# Side-chain replacements in a nanobody against ribosomal protein bS6

The target is the bacterial small ribosomal subunit protein bS6.

Target sequence: MRKYELMLILNPELGDAGAATLLAEVKTELEAVGTKIDKEDIWGVKDLAYKINNSKTGYYVLFNLSLEKGDFFAVTNHFNLKKDIWRNMFVRLED

Starting nanobody, numbered sequentially along the chain: EVQLVESGGGLVQAGGSLRLSCVASGIDVDLVYMAWYRQPPGNERDWVATIFGDYIRYADSVKGRFTVSRDNAKNTLYLQMNSLEPEDTATYYCWDFEHRIWGQGTLVTVSS

Folding the sequences together gives this model.
């Protein structure tokens, strides 16, 4: 299995409840393409290096993922269309 | 305008050490999700290490030998490479995941 990290920056105005709802959608989409979620690490609201959507903060979540076959291109495209997912950043780690 | 400039590469004998620098402008290196990658001659770029704030993770092939650090006053990311082996020969790049930008790279050659 290939190992990945996924860092998400979500709209901090969602609050914890709104973020949890959006993350449930994210996890469903990851699992639908065969992704095993090894860890979910919610970092919460943190300072941004520069403004996103006129905000100096974002809601950070880190996932550790495993994927047997394929890639995240389709998932990335779908996440890019979600207005409350401000950034999604996949890193392929050493196998 | 984000720019990344790597430096510090060169020729070193096996067992030696080098420190690479990645000087950033247009971002704060402390608050951006960044990585070091390397590209051995004739091969694809391989992940070396990831850094975001205090979160640091290394590839198994470099763990214990390489250390990532930063100097916020100089807005610079470092890669300290110890116990270098010929297999570490590559062009080393820093990468900004948010802006999807590479530096120019710095060549490290490790001779036996």
């Amino acid at each position: 299995m290939r190992k990945y990290e996924l860092m998400l920056i979500l709209n901090p105005e969602l609050g914890d409840a709104g973020a949890a709802t959006l993350l449930a959608e994210v996890k469903t989409e990851l699992e639908a393409v065969g992704t095993k979620i090894d860890k979910e690490d919610i970092w919460g609201v943190k300072d941004l290096a520069y403004k996103i959507n006129n905000s100096k903060t974002g809601y950070y979540v880190l996932f550790n993922l495993s994927l047997e076959k394929g890639d995240f291109f389709a998932v990335t495209n779908h996440f890019n269309l979600k207005k409350d997912i401000w950034r999604n950043m996949f890193v392929r780690l050493e196998d | 305008e984000v720019q990344l400039v790597e430096s510090g590469g060169g020729l070193v004998q096996a067992g030696g050490s080098l420190r690479l620098s990645c000087v950033a402008s247009g971002i704060d290196v402390d608050l951006v999700y960044m990585a070091w990658y390397r590209q051995p001659p004739g091969n694809e770029r391989d992940w070396v290490a990831t850094i975001f704030g205090d979160y640091i993770r290394y590839a198994d092939s470099v763990k214990g030998r390489f250390t990532v650090s930063r100097d916020n006053a100089k807005n610079t990311l470092y890669l300290q490479m110890n116990s270098l082996e010929p297999e570490d020969t590559a062009t080393y790049y820093c990468w900004d995941f948010e802006h999807r930008i590479w530096g120019q790279g710095t060549l490290v050659t490790v001779s036996s």

All structures and binding outcomes described here are computed predictions, not experimental measurements.

## Round 1: V32W

I'd call V32W a predicted loser for binding the target, compared with the starting design. It exchanges a small branched side chain in CDR1, the nanobody's first binding loop, for a large aromatic one. Neither design is placed reliably on the target, so contacts cannot explain the loss. The starting design remains the running best.

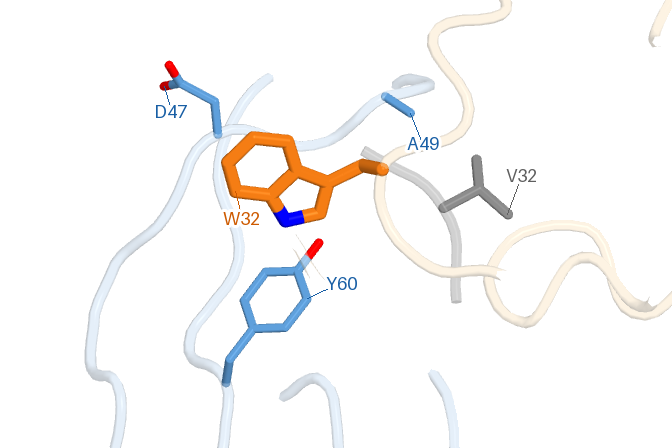
V32W near target Asp47, Ala49 and Tyr60, with the old side chain gray, the new one orange and target residues blue. The close-ups each come from a single predicted structure, whose polar contacts are dashed; the description keeps to bonds found in a majority of the models.

## Round 2: L31K

The predicted affinity of the L31K variant, set against the running best, comes out about even. A hydrophobic CDR1 residue becomes flexible and positively charged, but the binding geometry is uncertain with either side chain. The replacement is not kept.

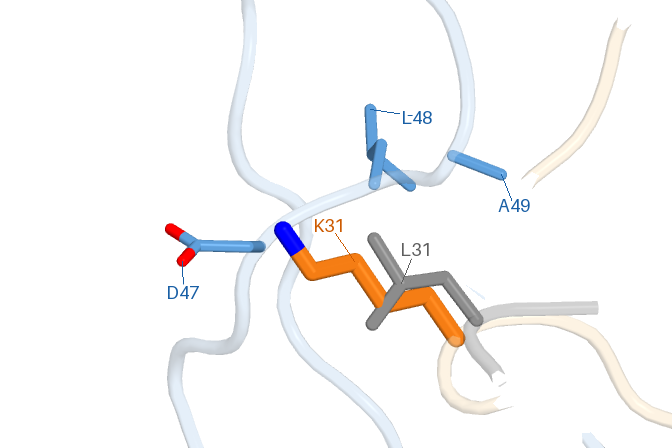
L31K beside target Asp47, Leu48 and Ala49.

## Round 3: D28S+Y33W

The D28S+Y33W variant is expected to bind less strongly than the running best. CDR1 loses a negative charge and trades a phenol ring for a bulkier indole. With no dependable model of either complex, the loss has no structural explanation, and both replacements are dropped.

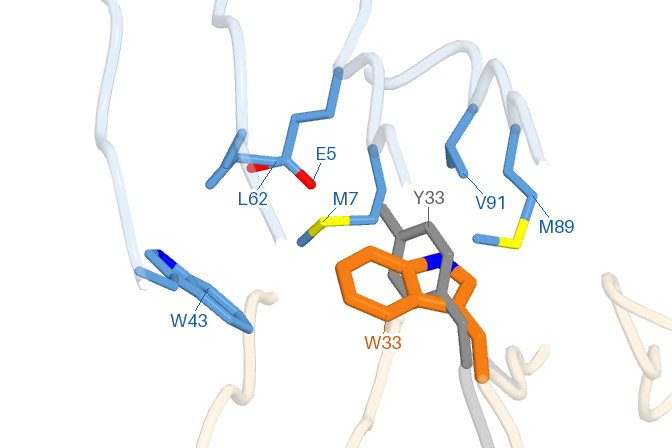
Y33W among target Glu5, Met7, Trp43, Leu62, Met89 and Val91.

## Round 4: F52H+R57Y

On the prediction, I'd call F52H+R57Y a loser against the running best. Both replacements lie in CDR2, where one makes a ring smaller and more polar and the other substitutes an aromatic group for a positive charge. The nanobody's placement stays unresolved, leaving no contacts to interpret, and the starting design stands.

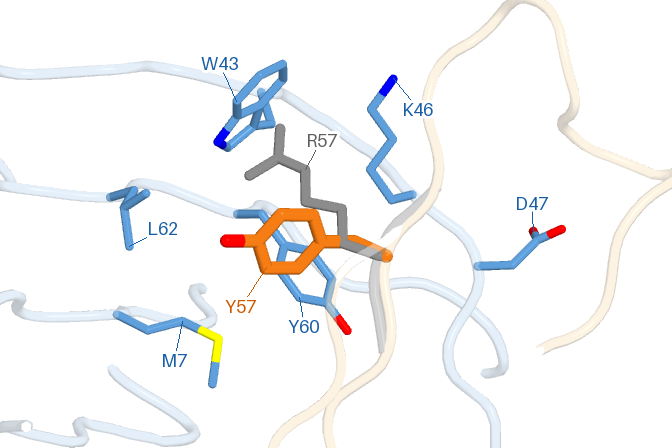
R57Y, with the old binder laid onto the new pose, near target Met7, Trp43, Lys46, Asp47, Tyr60 and Leu62.

## Round 5: D28K+R57N

Set against the running best, the computed affinity of the D28K+R57N variant comes out ahead. The nanobody now adopts a well-defined position, in which Asn57 of CDR2 hydrogen-bonds to target Glu5, while Lys28 of CDR1 makes no consistent contact.

Asparagine's short amide is a suitable donor to a carboxylate, which makes it a plausible source of the gain. However, the charge reversal at binder position 28 could act indirectly, and the two effects are not separated. Both replacements are carried forward.

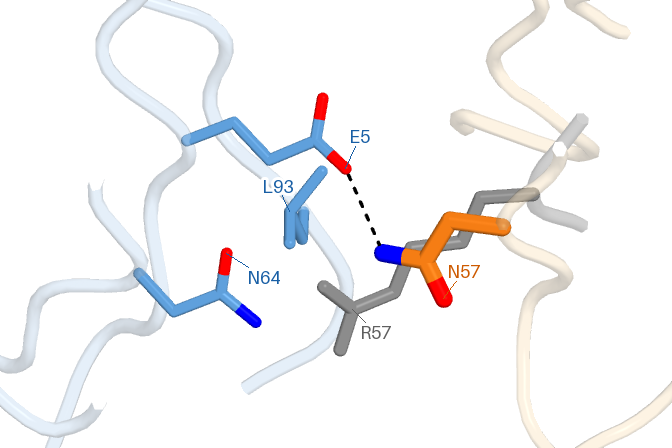
R57N with target Glu5, Asn64 and Leu93.

## Round 6: F97V

The F97V variant is predicted to bind more strongly, and it becomes the running best. In CDR3, valine rests against target Met89 and Val91, just as phenylalanine does.

The differences appear elsewhere. Binder Tyr37, in the framework, gains a hydrogen bond to the backbone of target Arg92, and binder Glu98 comes against target Arg87. At target Glu94, packing by binder Asp60 replaces packing by Ala59 and a hydrogen bond from Ser61. The smaller side chain may let the nanobody settle differently against this target strand while preserving hydrophobic contact.

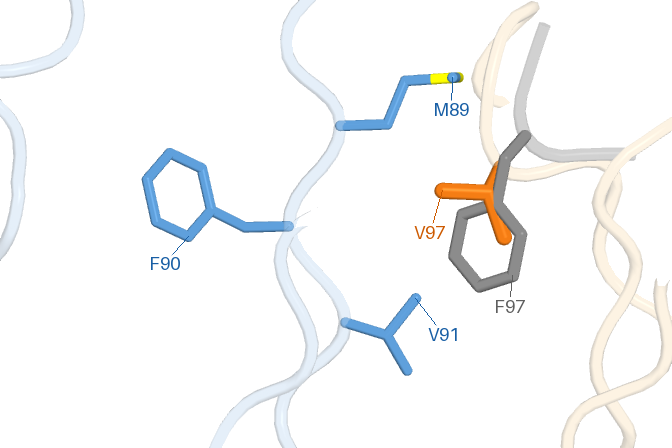
F97V facing target Met89, Phe90 and Val91.

## Round 7: N57R

I'd call N57R a loser for predicted binding, and the running best keeps Asn57. Restoring arginine in CDR2 converts the hydrogen bond with target Glu5 into a salt bridge and adds a hydrogen bond to target Asn64. These contacts look favorable and do not explain the result. The cost of ordering and desolvating a long, charged side chain may exceed what they return.

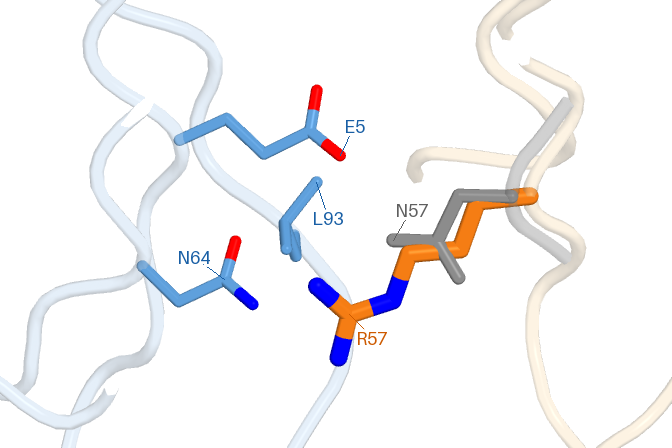
N57R beside target Glu5, Asn64 and Leu93.

## Round 8: F52L

The modelled affinity of the F52L variant comes out ahead of the running best, and Leu52 is carried forward. Both the old and the new CDR2 side chain lie against a hydrophobic patch formed by target Met7, Trp43 and Tyr60. Elsewhere, binder Asp60 loses its packing against target Glu94. The contacts offer no clear reason for the gain, although a smaller, branched leucine may fit between the target's rings more comfortably than a flat phenyl group.

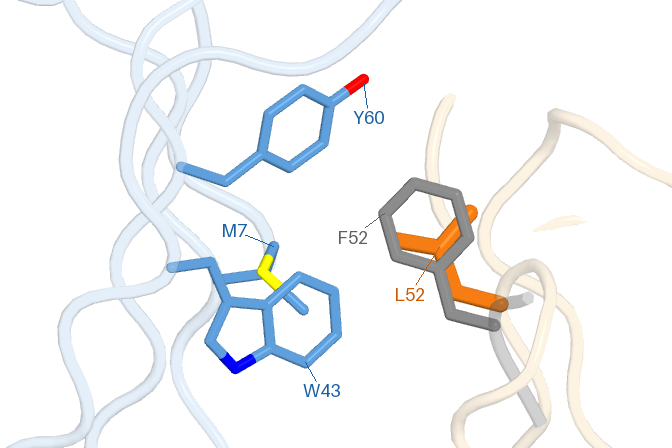
F52L against target Met7, Trp43 and Tyr60.

## Round 9: Y33L+E98P

The Y33L+E98P variant is expected to bind far less strongly and is discarded. In the running best, Tyr33 of CDR1 hydrogen-bonds to target Glu5 and lies across target Met7, Met89 and Val91, while Glu98 of CDR3 also touches Met89. The variant no longer docks reliably. Leucine lacks tyrosine's ring and hydroxyl, and proline restricts the loop backbone, so this round alone leaves either as a possible cause.

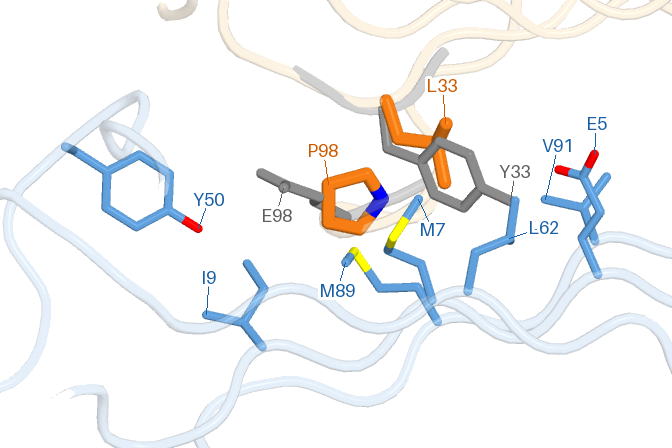
Y33L+E98P, laid onto the earlier design's pose, with target Glu5, Met7, Ile9, Tyr50, Leu62, Met89 and Val91.

## Round 10: N57R

With Leu52 now in the binder, I'd again call N57R a predicted loser. As before, arginine forms a salt bridge with target Glu5 and a hydrogen bond with target Asn64, in place of asparagine's hydrogen bond to Glu5. The preference for the short, neutral amide thus holds with either phenylalanine or leucine at position 52, and Asn57 stays.

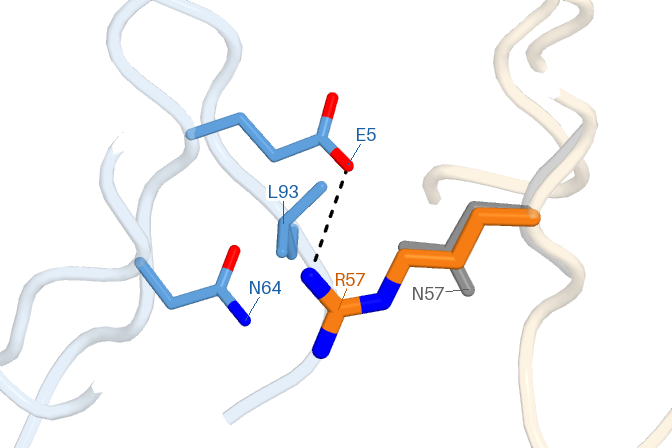
N57R near target Glu5, Asn64 and Leu93.

## Round 11: T50L

The predicted affinity of the T50L variant falls far behind that of the running best, so Thr50 is retained. This CDR2 position sits against target Glu5 in both designs, and the contacts alone do not account for so large a loss. One inference is that leucine brings nonpolar bulk too close to a carboxylate that needs room for its polar partners, including binder Tyr33 and Asn57.

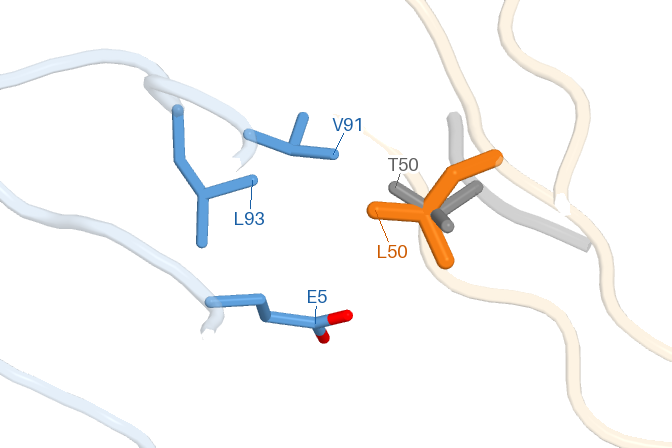
T50L with target Glu5, Val91 and Leu93.

## Round 12: Y33L

The Y33L variant is predicted to bind far less strongly than the running best and is not kept. Tyrosine's hydrogen bond to target Glu5 and its packing against target Met7, Met89 and Val91 give way to a complex with no well-defined geometry. This CDR1 replacement is therefore sufficient for a loss like that in round 9, though that does not show E98P to be harmless.

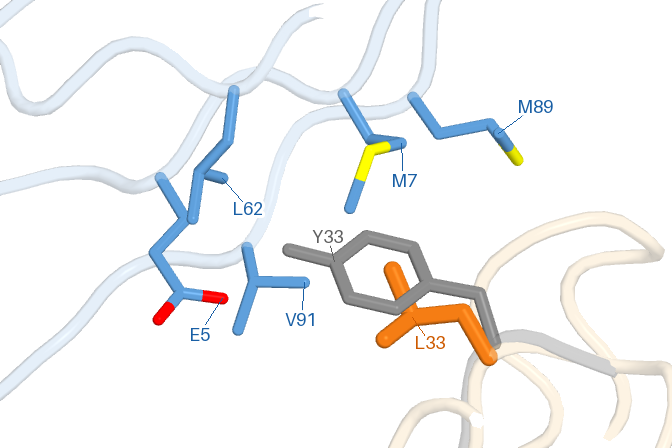
Y33L, laid onto the earlier design's pose, among target Glu5, Met7, Leu62, Met89 and Val91.

## Round 13: L31F+Y33R

I'd call L31F+Y33R a heavy loser for predicted binding, and neither replacement is kept. In the running best, CDR1 reaches target Ala49 through Leu31, and target Glu5, Met7, Met89 and Val91 through Tyr33. The variant cannot be placed with confidence. Arginine could in principle pair with Glu5, but its charge would suit the adjacent hydrophobic surface poorly. The contribution of L31F remains unknown.

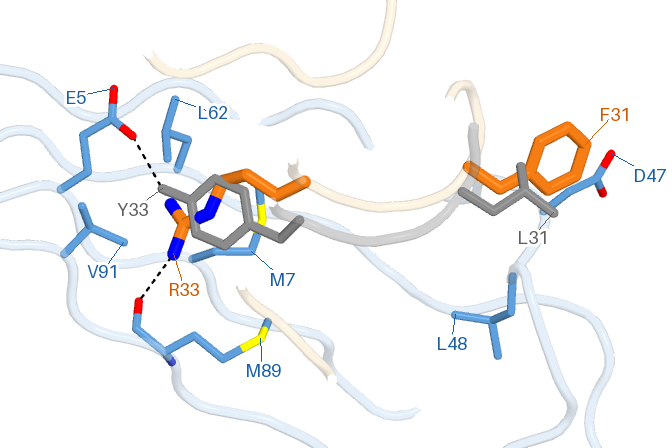
L31F+Y33R with target Glu5, Met7, Asp47, Leu48, Leu62, Met89 and Val91.

## Round 14: Y33F

The computed affinity of the Y33F variant, set against the running best, comes out behind. Phenylalanine preserves the packing against target Met7, Met89 and Val91 but cannot hydrogen-bond to target Glu5. Binder Thr50 picks up a hydrogen bond to Glu5, apparently without making up the difference.

The loss is milder than with leucine, suggesting that the aromatic ring holds the interface together and the hydroxyl adds a further benefit. The binder keeps Tyr33.

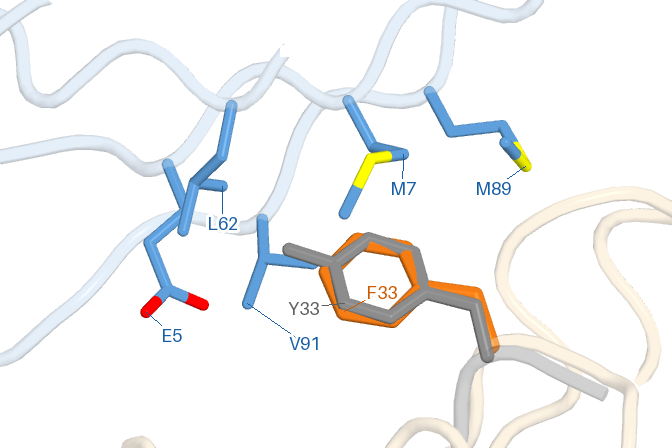
Y33F facing target Glu5, Met7, Leu62, Met89 and Val91.

## Round 15: V97L

The V97L variant is expected to bind less strongly, leaving the running best unchanged. The longer CDR3 side chain still meets target Val91. Binder Trp47 gains contact with that residue too, and binder Ser61 hydrogen-bonds to target Glu94, but the bond from binder Tyr37 to the backbone of target Arg92 disappears. This partly reverses round 6, suggesting that extra bulk here shifts the framework on the target.

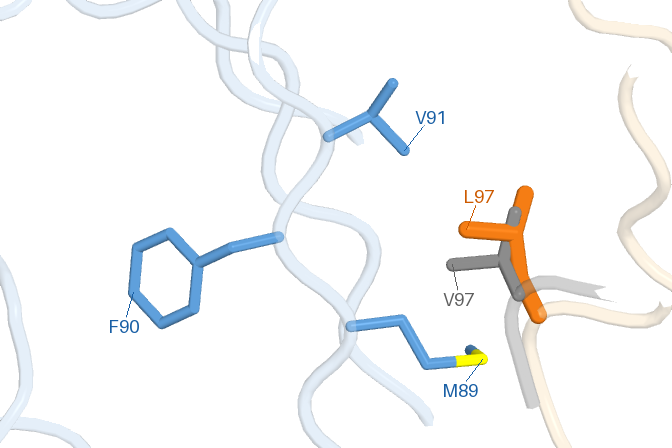
V97L beside target Met89, Phe90 and Val91.

## Round 16: V97F

As modelled, I'd call V97F a loser by a wide margin, and it is dropped. The restored ring contacts target Met89 as well as Val91, and binder Ser61 gains hydrogen bonds to target Glu94. However, binder Trp47 loses its packing against Glu94, and binder Tyr37 again loses its bond to the target Arg92 backbone. Both larger side chains at position 97 sacrifice that bond, which may mark the more favorable seating.

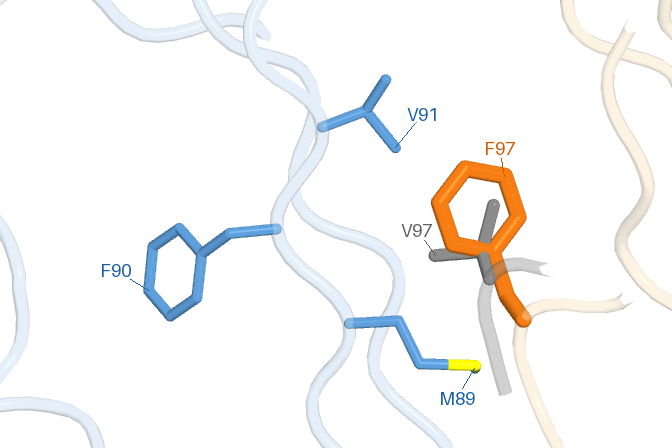
V97F against target Met89, Phe90 and Val91.

## Round 17: V97S+E98D

The predicted affinity of the V97S+E98D variant comes out far behind the running best, and the pair is rejected. In CDR3, Ser97 only grazes target Met89, Phe90 and Val91, whereas valine packs against Val91. Asp98 keeps glutamate's contact with target Met89 and adds a hydrogen bond to target Tyr50 and a salt bridge to target Arg87. These polar gains may fail to offset the lost hydrophobic packing, although neither replacement is tested alone.

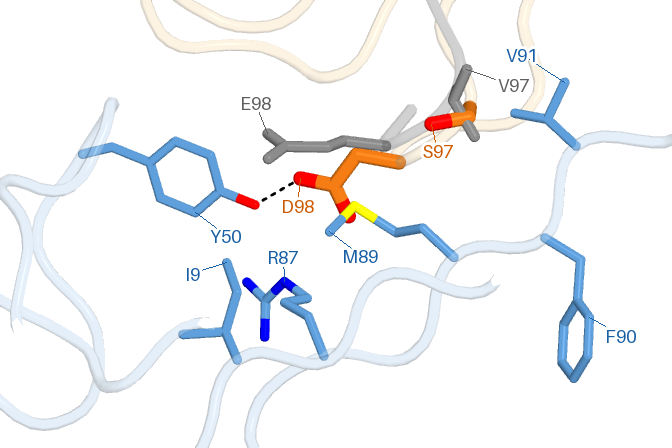
V97S+E98D with target Ile9, Tyr50, Arg87, Met89, Phe90 and Val91.

## Round 18: V97T

The V97T variant is predicted to bind less strongly than the running best, so Val97 stays. Threonine has nearly the shape of valine and likewise touches target Val91, so the contacts do not distinguish them. The likely cost is polarity, since a hydroxyl replaces a methyl group beside a hydrophobic side chain that cannot compensate it for lost water.

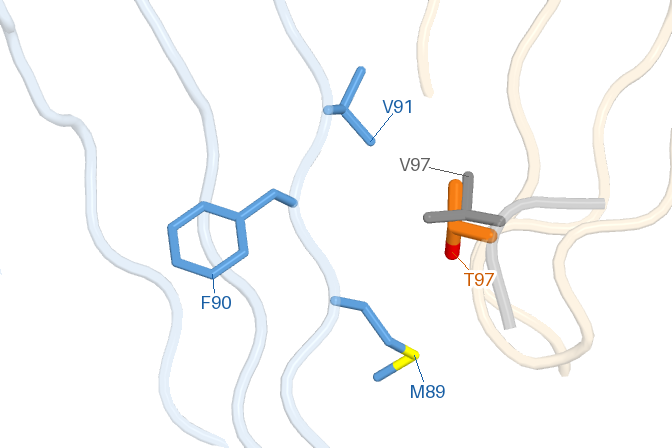
V97T near target Met89, Phe90 and Val91.

## Round 19: D30E+V32W

I'd call D30E+V32W a predicted winner over the running best, and both CDR1 replacements are kept. Val32 only brushes target Ala49, whereas Trp32 lays its broad ring against Ala49 and Tyr50 in a target loop. Binder position 30 has no persistent contact as either aspartate or glutamate.

The new packing is an attractive explanation, yet V32W alone is unfavorable in round 1. Tryptophan may help only once other replacements have established the binding geometry, or Glu30 may contribute indirectly. These rounds cannot distinguish the two.

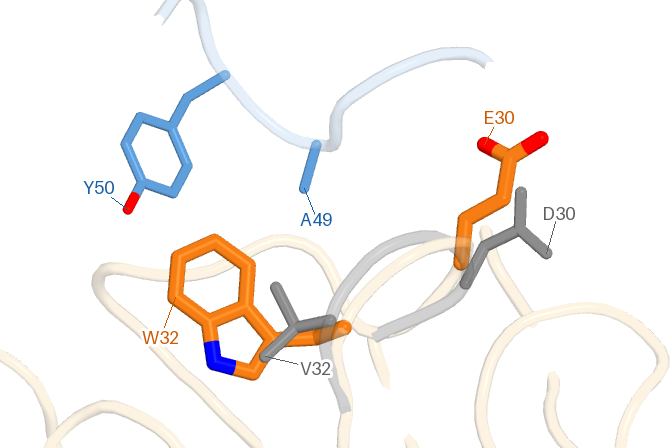
D30E+V32W beside target Ala49 and Tyr50.

## The combined design: D28K+D30E+V32W+F52L+R57N+F97V

The best design overall is that of round 19. It is predicted to bind far better than the starting nanobody, and its interface is modelled with confidence.

Final sequence: EVQLVESGGGLVQAGGSLRLSCVASGIKVELWYMAWYRQPPGNERDWVATILGDYINYADSVKGRFTVSRDNAKNTLYLQMNSLEPEDTATYYCWDVEHRIWGQGTLVTVSS

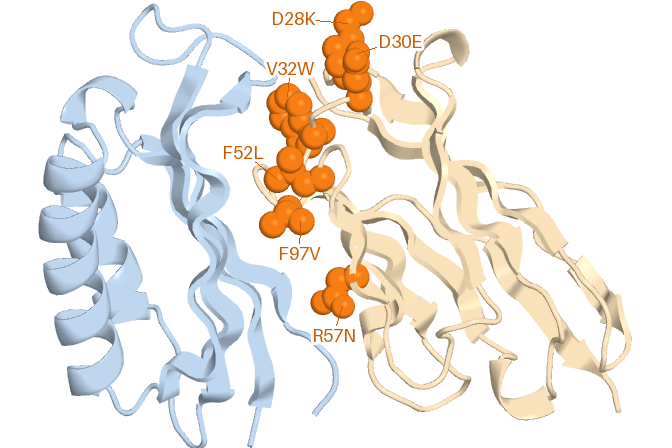
The whole final complex, with the target pale blue, the binder pale orange and side chains that differ from the start as orange spheres.

## What the target wants from a binder

The predictions favor a binder that covers the hydrophobic face of the bS6 strands while offering neutral hydrogen-bond donors to target Glu5. Binder Tyr33 does both, with its ring across target Met7, Met89 and Val91. In CDR2, Asn57 and Tyr55 also bond to Glu5, with the small Thr50 alongside. Binder Leu52 covers target Met7, Trp43 and Tyr60, and binder Tyr55 lies against target Trp43 and Leu62.

At binder position 97 the predictions favor a compact, nonpolar valine, which meets target Met89 and Val91 and is compatible with the bond from binder Tyr37 to the target Arg92 backbone. Around this core, binder Leu31 and Trp32 give hydrophobic cover to the target loop at Ala49, and the acidic binder Glu98 engages target Tyr50, Arg87 and Met89. The nanobody framework reaches target Leu93 and Glu94 through Trp47, while its Asp60 makes a backbone hydrogen bond with Glu94 despite their like charges. These outer contacts, like those of Tyr37 and Tyr55, are not tested individually in the docked design.

The predictions argue against removing the ring or hydroxyl at binder position 33, against leucine at 50, phenylalanine at 52 or arginine at 57, and against larger or more polar side chains at 97. On this surface, they favor a side chain of suitable size and polarity over one that simply adds contacts.